Interviewer: The feature of this site that catches the eye is a tryptophan in a loop, a broad aromatic side chain with one polar N-H. What is the protein, and what surrounds that residue?

Designer: It is a DUF2442 domain-containing protein from Bradyrhizobium, and the sequence here may be one domain of it.
Target: MEVHRANKGEAGFPLIASVEPVMFGVLRIVFDDGYEGVLDLRSVMGKGIWQNIRTREDFFEVELEQFGSHLSWPRGNGVTELPADGVRVACERQEMLLRSMRW
The tryptophan is Trp50. Beside it in the loops are Lys47, Gly48 and Ile49. Strand residues Glu81, Leu82 and Pro83 add a mostly greasy patch, and the helices bring Ser43, Val44, Asp85, Gly86, Val89, Ala90 and the positively charged Arg93.

Interviewer: And the binder?

Designer: A nanobody of 116 residues, numbered straight along the chain rather than by an antibody scheme.
Starting binder: QVQLQESGGGLVQAGGSLRLSCVASGRTLSDGDNVWFRQAPGKERKFVAAIVFGVPIYAESVKGRFTISRDNAKNTVHLQMNSLKPEDTAVYYCHSVSYSDGEDYWGKGTQVTVSS

The two are predicted to dock like this:
């Protein structure tokens, strides 16, 4: 999938600097603006666009595409990709929910 | 309870357009992934397009021809299909997976037939 992000540098939108799968369905992600997040995808593994990502080994094959613009999974058969802006929003949403539960 | 209802399918000549809709009840579509799949007779169900964390993603075979969108006020996901080809003939299914509980739901499907 081509993601034409003509605005990727405009509003200071950060790119992914690194990704680390830490367990099946869970990623640790660092963005080039210094934000560090955890993305918990366990609830959707094996469903929807994740239909072909069914094992820890499948999930751990995640690749950071050139320049940090998106993540892709080889086992995803061209379907399982996450653009950096979507990953950032998801990380921030999950962080916000966790904070609200503590309070 | 959650229901997904597709509409907008039909018979169209090659080069034509159709707009599919999927209306959800009992679930807010923006709280999960929204996916269109299609299944031709005798073949596996295949991904067409999705909205994942609010971002559209397309299968290579439909990129540039199909557009997925979501109307949150009407709790509806649309698939605009332009430049239709006979190989787009299939039953199209709406699918939703909730981020909060992992429950997924399928619509019953709508038939799209593209004649040459």
């Amino acid at each position: 999938m081509e993601v034409h992000r003509a605005n990727k540098g405009e509003a200071g939108f950060p790119l992914i600097a690194s990704v680390e799968p830490v367990m099946f369905g869970v990623l640790r992600i660092v963005f080039d603006d210094g934000y560090e997040g955890v993305l918990d995808l366990r609830s959707v593994m094996g469903k929807g666009i994740w239909q072909n990502i069914r094992t820890r080994e499948d999930f751990f094959e995640v690749e950071l595409e050139q320049f940090g613009s998106h993540l892709s999974w080889p086992r995803g058969n061209g379907v399982t990709e996450l653009p950096a802006d979507g990953v950032r929003v998801a990380c921030e949403r999950q962080e916000m929910l966790l904070r609200s539960m503590r309070w | 309870q959650v229901q997904l209802q597709e509409s907008g399918g039909g018979l169209v000549q090659a080069g034509g357009s159709l707009r599919l809709s999927c209306v959800a009840s009992g679930r807010t579509l923006s709280d999960g992934d929204n996916v269109w799949f299609r299944q031709a007779p005798g073949k596996e169900r295949k991904f067409v397009a999705a909205i994942v964390f609010g971002v559209p993603i397309y299968a290579e075979s439909v990129k540039g021809r199909f557009t997925i969108s979501r109307d949150n006020a009407k709790n509806t996901v649309h698939l605009q299909m332009n430049s239709l080809k006979p190989e787009d003939t299939a039953v199209y299914y709406c699918h939703s997976v909730s981020y909060s509980d992992g429950e997924d739901y399928w619509g019953k499907g709508t038939q799209v037939t593209v004649s040459s």
Every structure and every verdict we discuss is calculated; nothing has been measured in a laboratory.

Interviewer: Take Asp33Glu in CDR1 together with Glu103Asp in CDR3. Do these substitutions turn the starting design into a better or a worse binder?

Designer: A better binder, by prediction, so both are carried forward. The starting design has no reliably predicted placement on the target, so there are no old contacts to compare. In the new model, the binder's Glu33 hydrogen-bonds to Trp50 and to the backbone of Ile49, while Asp103 makes only slight contact with Lys47. Glutamate's extra length may help it reach the loop, but the two changes arrive together and cannot be credited separately.

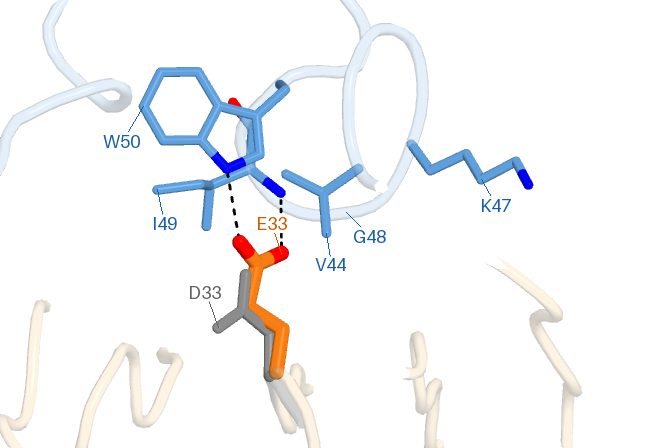
Close-up of Asp33Glu near target residues Val44, Lys47, Gly48, Ile49 and Trp50, with the old side chain gray, the new one orange and the target's residues blue. Only one of the repeated predictions is pictured each time, with dashes for its possible hydrogen bonds; only those that persist from model to model count as bonds in the text.

Interviewer: Val55Ser, in CDR2, trades a greasy side chain for a small polar one. With respect to the target, is it predicted to improve on the best design so far?

Designer: Yes, a predicted improvement, and Ser55 is kept. Val55 packs against Pro83 and Gly86. Ser55 still packs against Pro83, and its side chain adds hydrogen bonds to Asp85 and to the backbone of Gly86. The likely reason is that serine's hydroxyl can satisfy polar groups that valine cannot.

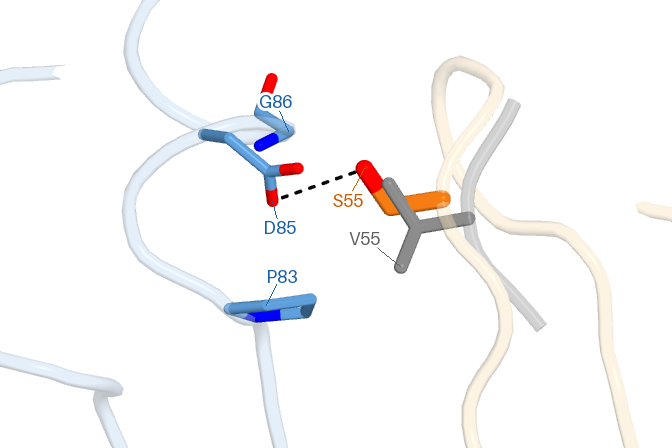
Close-up of Val55Ser near target residues Pro83, Asp85 and Gly86.

Interviewer: Asp104Glu keeps the negative charge in CDR3 and lengthens the side chain. Is this candidate worth pursuing for binding?

Designer: Yes, it is predicted to bind better, and Glu104 joins the best design so far. The contacts explain little, though: aspartate and glutamate both pack against the target's Lys47. An acid beside a lysine makes sense, but that is equally true before and after.

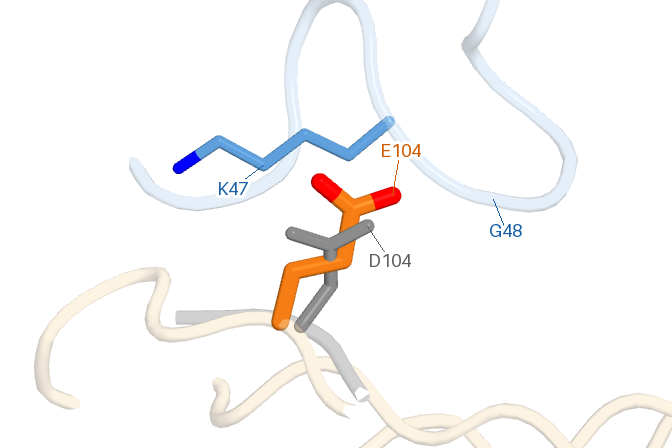
Close-up of Asp104Glu near target residues Lys47 and Gly48.

Interviewer: If Glu33Gln in CDR1 and Val52Pro in CDR2 are made together, is the result a stronger or a weaker binder?

Designer: Much weaker, by prediction, and neither is kept. Glu33 packs against Ile49 and hydrogen-bonds to Trp50. Gln33 packs against Gly48 and Trp50 and bonds to the backbone of Ile49, but its hydrogen bond to Trp50 is gone. Val52 packs against Leu82, and Pro52 touches both Ile49 and Leu82. So much contact survives that the contacts don't account for the size of the drop, nor show which substitution is responsible.

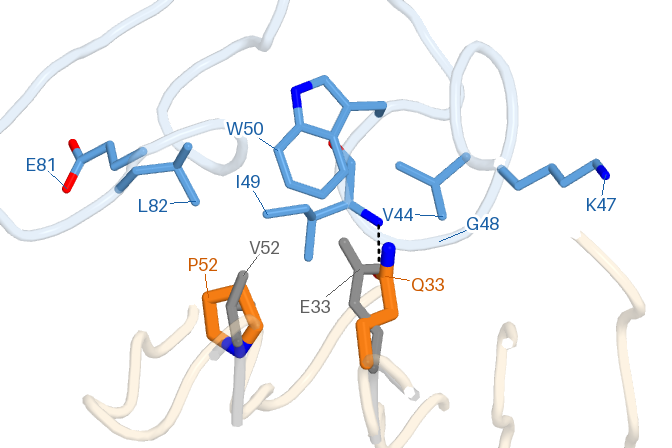
Close-up of Glu33Gln and Val52Pro near target residues Val44, Lys47, Gly48, Ile49, Trp50, Glu81 and Leu82.

Interviewer: Glu33Asp, alone, keeps the charge but shortens the side chain. How does it rate as a modification to binding?

Designer: Harmful, most likely, and severely so in the prediction; Glu33 stays. Asp33 loses the hydrogen bond to Trp50 and the packing on Ile49, leaving faint contact with Val44 and Trp50. Nearby, Val52 no longer packs against Leu82, and Ser55 loses its hydrogen bond to Asp85. Aspartate is probably too short here, which means negative charge alone isn't enough.

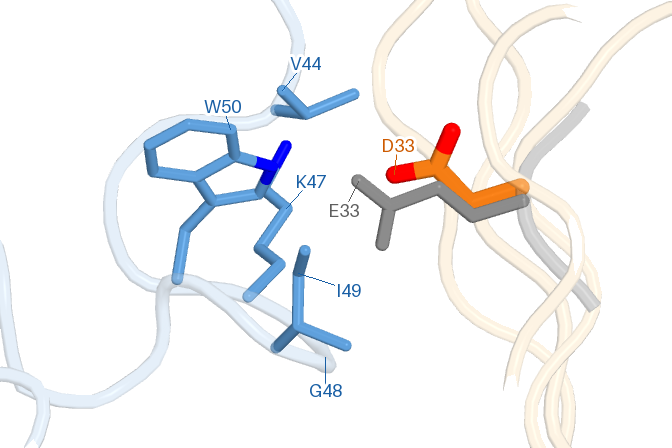
Close-up of Glu33Asp near target residues Val44, Lys47, Gly48, Ile49 and Trp50.

Interviewer: Glu33Phe puts an aromatic ring near Trp50 instead. Does that make a better or a worse binder?

Designer: A far worse binder, by prediction, so the best design so far is unchanged. Glu33 offers packing on Ile49 and a hydrogen bond to Trp50, whereas the model finds no dependable placement for the phenylalanine version. A plausible reason is that phenylalanine's side chain cannot hydrogen-bond as glutamate's does.

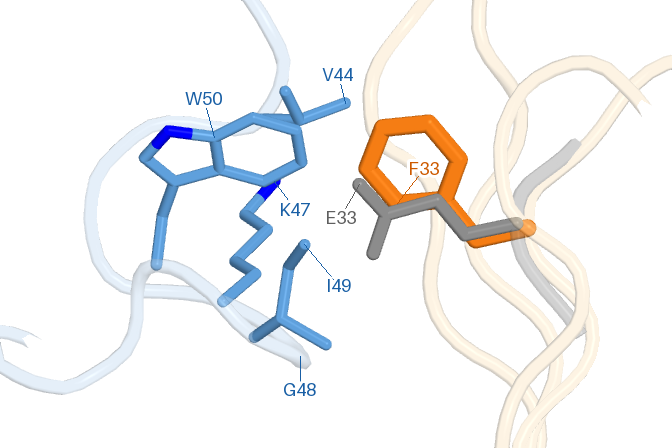
Close-up of Glu33Phe near target residues Val44, Lys47, Gly48, Ile49 and Trp50.

Interviewer: Over in CDR3, Tyr99Arg swaps an aromatic side chain for a charged one. Is the candidate predicted to improve on the best design so far?

Designer: No, a step backward in the prediction, and Tyr99 stays. Tyr99 packs against Val44, and its backbone hydrogen-bonds to Ser43. Arg99 keeps the backbone bond but not the packing. Elsewhere, Glu33 gains contact with Val44 and Ile57 with Val79, while Phe47 loses Ile49, Val52 loses Leu82 and Ser55 loses its bond to Asp85. Arginine probably makes a poor replacement for an aromatic ring against a greasy valine.

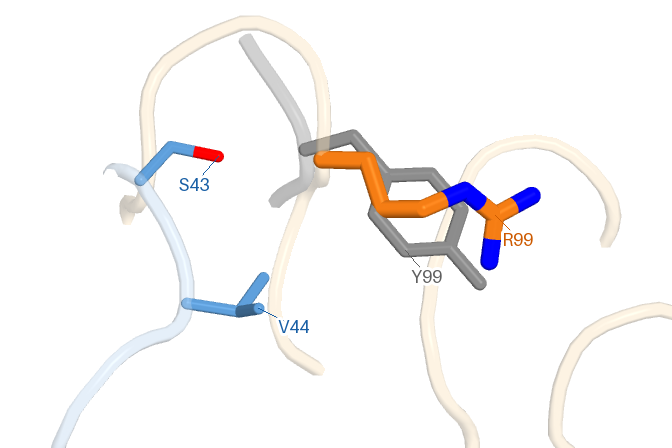
Close-up of Tyr99Arg near target residues Ser43 and Val44.

Interviewer: Ile57Val, in CDR2, is a conservative trim. Is it worth pursuing for binding?

Designer: No, it is predicted to bind worse, and Ile57 remains. The isoleucine packs against Ile49 and Pro83; the valine packs against Val79 instead. Both are greasy, so the smaller size of valine is the likely weakness.

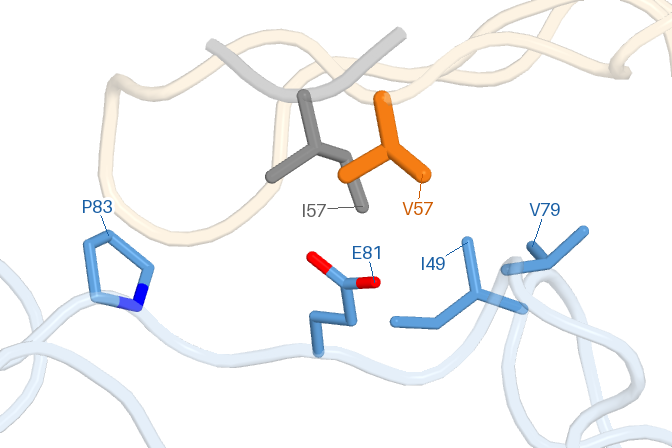
Close-up of Ile57Val near target residues Ile49, Val79, Glu81 and Pro83.

Interviewer: Suppose Gly32Ala in CDR1 is combined with Ser55Val in CDR2. Stronger or weaker?

Designer: Weaker, by prediction, and both are dropped. Position 32 has no steady contact with the target before or after. Ser55 packs against Pro83 and hydrogen-bonds to Asp85; Val55 packs against Pro83 and Gly86 without that bond. The binder's Phe53 also loses its packing on Gly86. Valine's inability to hydrogen-bond through its side chain may contribute, but the pair doesn't isolate it.

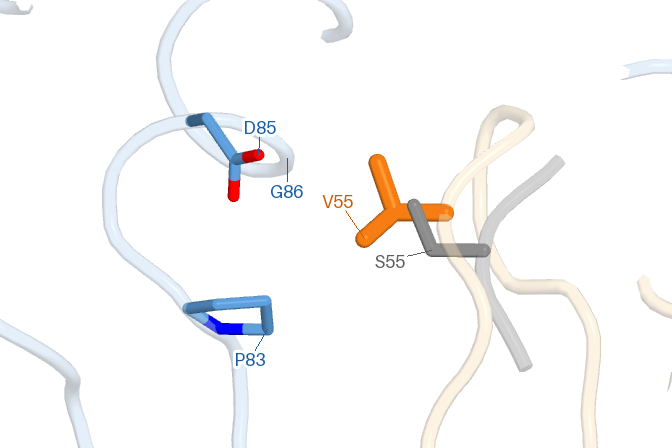
Close-up of Ser55Val near target residues Pro83, Asp85 and Gly86.

Interviewer: Here is a triple: Phe53Ser in CDR2, with Ser98Tyr and Ser100Tyr in CDR3. How does it rate?

Designer: Harmful, most likely, and by a large margin; none is kept. Phe53 packs against Leu39, Leu41, Gly86 and Ala90, while Ser98 touches Ser43 and Val44 lightly and Ser100 only grazes Ser43. The triple variant has no trustworthy predicted placement. Replacing a large aromatic with a small polar residue may well cost greasy contact, but the tyrosines could also be at fault.

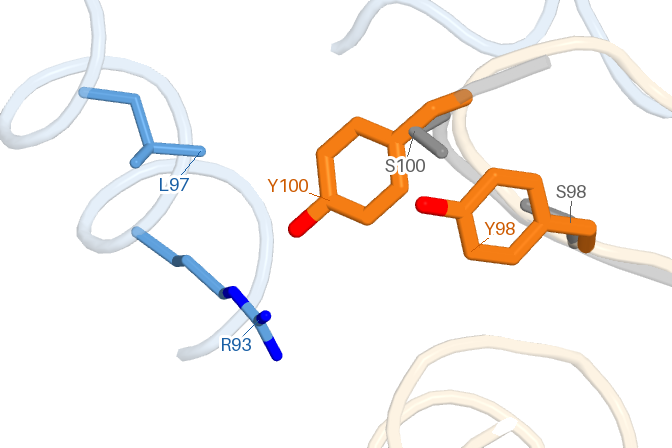
Close-up of Ser98Tyr and Ser100Tyr near target residues Arg93 and Leu97, with the variant laid onto the earlier design's pose.

Interviewer: Asp31Tyr and Glu33Phe in CDR1, plus Val52Pro in CDR2: a better or a worse binder?

Designer: Far worse, by prediction, so all three are set aside. Before the change, Asp31 forms a salt bridge with the target's Arg93, Glu33 bonds to Trp50 and packs against Ile49, and Val52 packs against Leu82. Afterwards the model cannot place the binder reliably. Glu33Phe is already predicted to be very damaging alone, so this candidate says little about the other two.

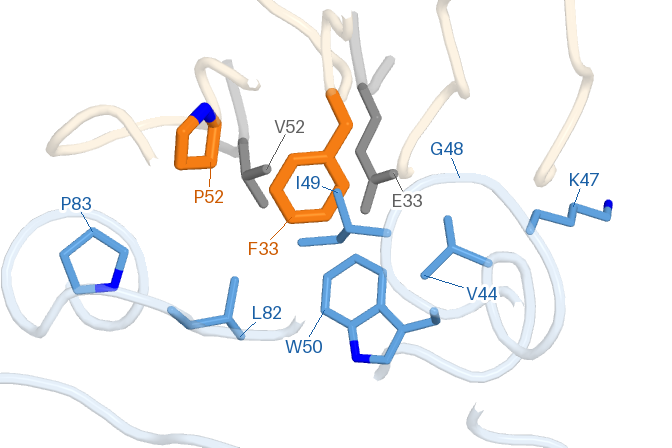
Close-up of Glu33Phe and Val52Pro near target residues Val44, Lys47, Gly48, Ile49, Trp50, Leu82 and Pro83.

Interviewer: Tyr99Gln makes position 99 polar but uncharged. Is it predicted to improve on the best design so far?

Designer: No, it is a predicted step backward, and Tyr99 stays. Gln99 retains the backbone hydrogen bond to Ser43 but loses tyrosine's packing on Val44. Glu33 picks up contact with Val44, while Ile57 gives up Pro83. As with arginine, the loss of the aromatic ring is the likely problem, so charge need not be the explanation.

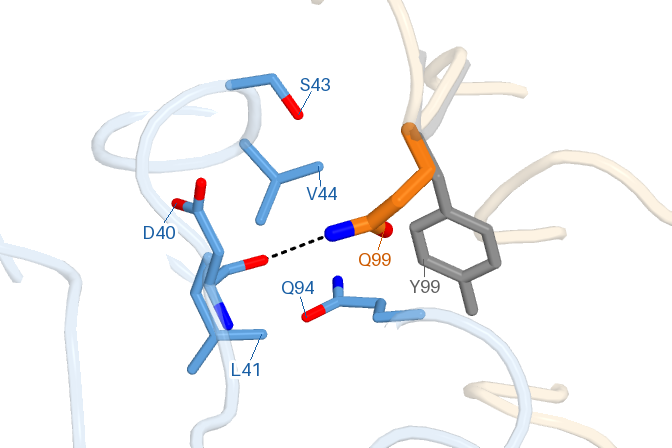
Close-up of Tyr99Gln near target residues Asp40, Leu41, Ser43, Val44 and Gln94.

Interviewer: Asp31Phe with Phe53Met moves an aromatic into CDR1 and removes one from CDR2. Is that worth pursuing for binding?

Designer: No, it is predicted to bind much worse, and neither is kept. Asp31's salt bridge with Arg93 gives way to Phe31 packing against Ala90 and Arg93. Phe53 touches Leu39, Leu41, Gly86 and Ala90; Met53 reaches only Leu82 and Gly86. Tyr99 gains Leu41 and a hydrogen bond to Trp50, but Glu33 loses its own bond to Trp50, Phe37 loses Gly48 and Phe47 loses Ile49. Losing a charge pair is a plausible cost, though its share can't be separated from that of Phe53.

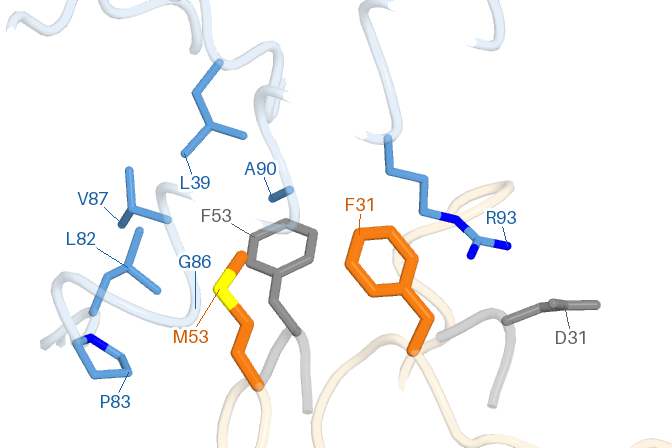
Close-up of Asp31Phe and Phe53Met near target residues Leu39, Leu82, Pro83, Gly86, Val87, Ala90 and Arg93.

Interviewer: If Pro56Leu in CDR2 joins Gly102Ser and Glu104Gly in CDR3, is the binder stronger or weaker?

Designer: Much weaker, by prediction, and all three are rejected. Pro56 has only a light touch on Pro83. Gly102 hydrogen-bonds to Lys47 through its backbone, and Glu104 packs against that same lysine. The variant has no dependable placement. Glu104Gly removes an acid near a lysine, a reasonable suspect but not an isolated one.

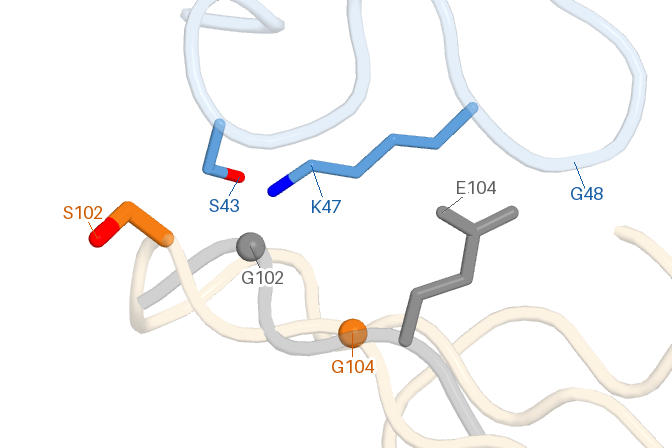
Close-up of Gly102Ser and Glu104Gly near target residues Ser43, Lys47 and Gly48.

Interviewer: Rate Asp31Asn and Glu33Asp in CDR1, combined with Ser98Asn in CDR3.

Designer: Harmful, most likely, with a large predicted loss; none is carried forward. The Asp31 salt bridge with Arg93, the Glu33 contacts with Ile49 and Trp50, and Ser98's light touch on Ser43 and Val44 all give way to an unreliable placement. Glu33Asp is severely damaging in the predictions by itself, so the effects of the two asparagines remain unknown.

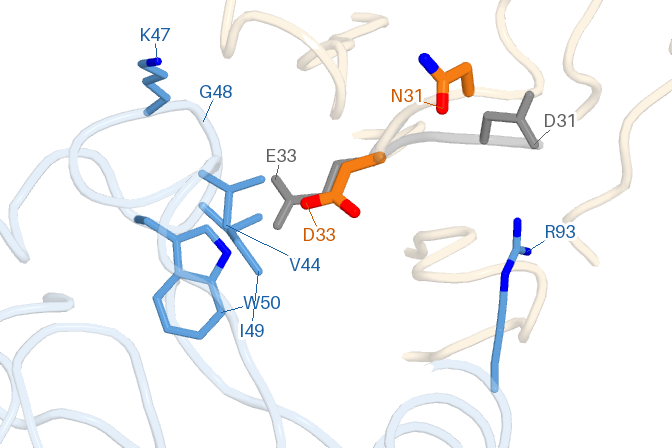
Close-up of Asp31Asn and Glu33Asp near target residues Val44, Lys47, Gly48, Ile49, Trp50 and Arg93.

Interviewer: Pro56Ile in CDR2, with Ser98Gly and Ser100Asp in CDR3: do these make a better or a worse binder?

Designer: A better binder, by prediction, and all three enter the best design so far. Ile56 and Gly98 keep the same light contacts as the residues they replace. Asp100 is the visible difference: Ser100 only grazes Ser43, whereas Asp100 forms a salt bridge with Arg93. Tyr99 shifts its packing from Val44 to Arg93, Ile57 gains Glu81, and Phe53 loses Leu39. Opposite charges meeting at Arg93 probably help, but the three substitutions aren't tested apart.

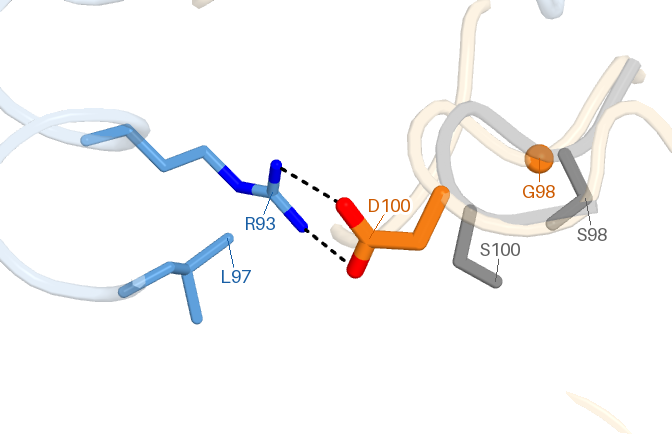
Close-up of Ser98Gly and Ser100Asp near target residues Arg93 and Leu97.

Interviewer: Ser55Val, now by itself on that updated design. Is it predicted to be an improvement?

Designer: No, a large step backward in the prediction, and Ser55 stays. Val55 still packs against Pro83 but loses the hydrogen bonds to Asp85 and to the backbone of Gly86. Phe47 also loses Ile49, Val52 loses Leu82 and Ile57 loses Glu81. The lost hydrogen bonding is the likeliest reason, in line with the earlier gain from Val55Ser.

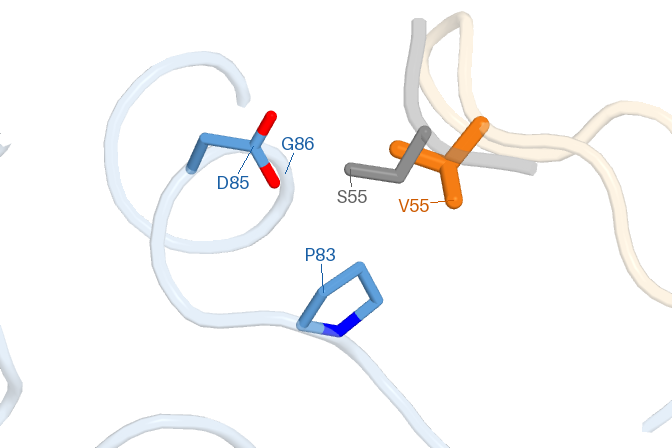
Close-up of Ser55Val near target residues Pro83, Asp85 and Gly86.

Interviewer: Which design stands as the overall best?

Designer: The one carrying Glu33, Ser55, Ile56, Gly98, Asp100, Asp103 and Glu104. It is predicted to be far better than the start, with a confidently modelled interface.
Final binder: QVQLQESGGGLVQAGGSLRLSCVASGRTLSDGENVWFRQAPGKERKFVAAIVFGSIIYAESVKGRFTISRDNAKNTVHLQMNSLKPEDTAVYYCHSVGYDDGDEYWGKGTQVTVSS

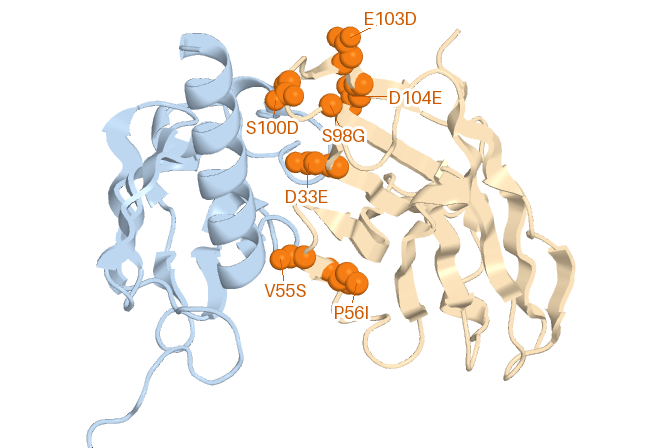
The whole final complex, with the target pale blue, the binder pale orange and the side chains that differ from the start shown as orange spheres.

Interviewer: So what does this target want from a binder?

Designer: At position 33, the predictions favor glutamate, long enough to hydrogen-bond to Trp50. Aspartate and phenylalanine each fail alone, and glutamine fails alongside Val52Pro. At 55 they favor serine, for Asp85 and the backbone of Gly86; valine is worse each time. Position 57 prefers isoleucine to the smaller valine, and position 99 prefers tyrosine to arginine or glutamine.

Interviewer: And where is the evidence less certain?

Designer: Glutamate at 104 beats aspartate beside Lys47, though the contacts don't show why. An acid at 100 suits Arg93, but it arrives with two other changes. A large aromatic at 53, packing on Gly86, Val89 and Ala90, looks valuable, as do Val52 against Leu82 and Gly102's backbone bond to Lys47, yet these are altered only in combinations. The same caution applies to Asp31. Phe37, Phe47 and Val97 also pack at the final interface, but none is tested. What the predictions advise avoiding is a shortened or aromatic residue at 33, a greasy one at 55, and the loss of the aromatic ring at 99.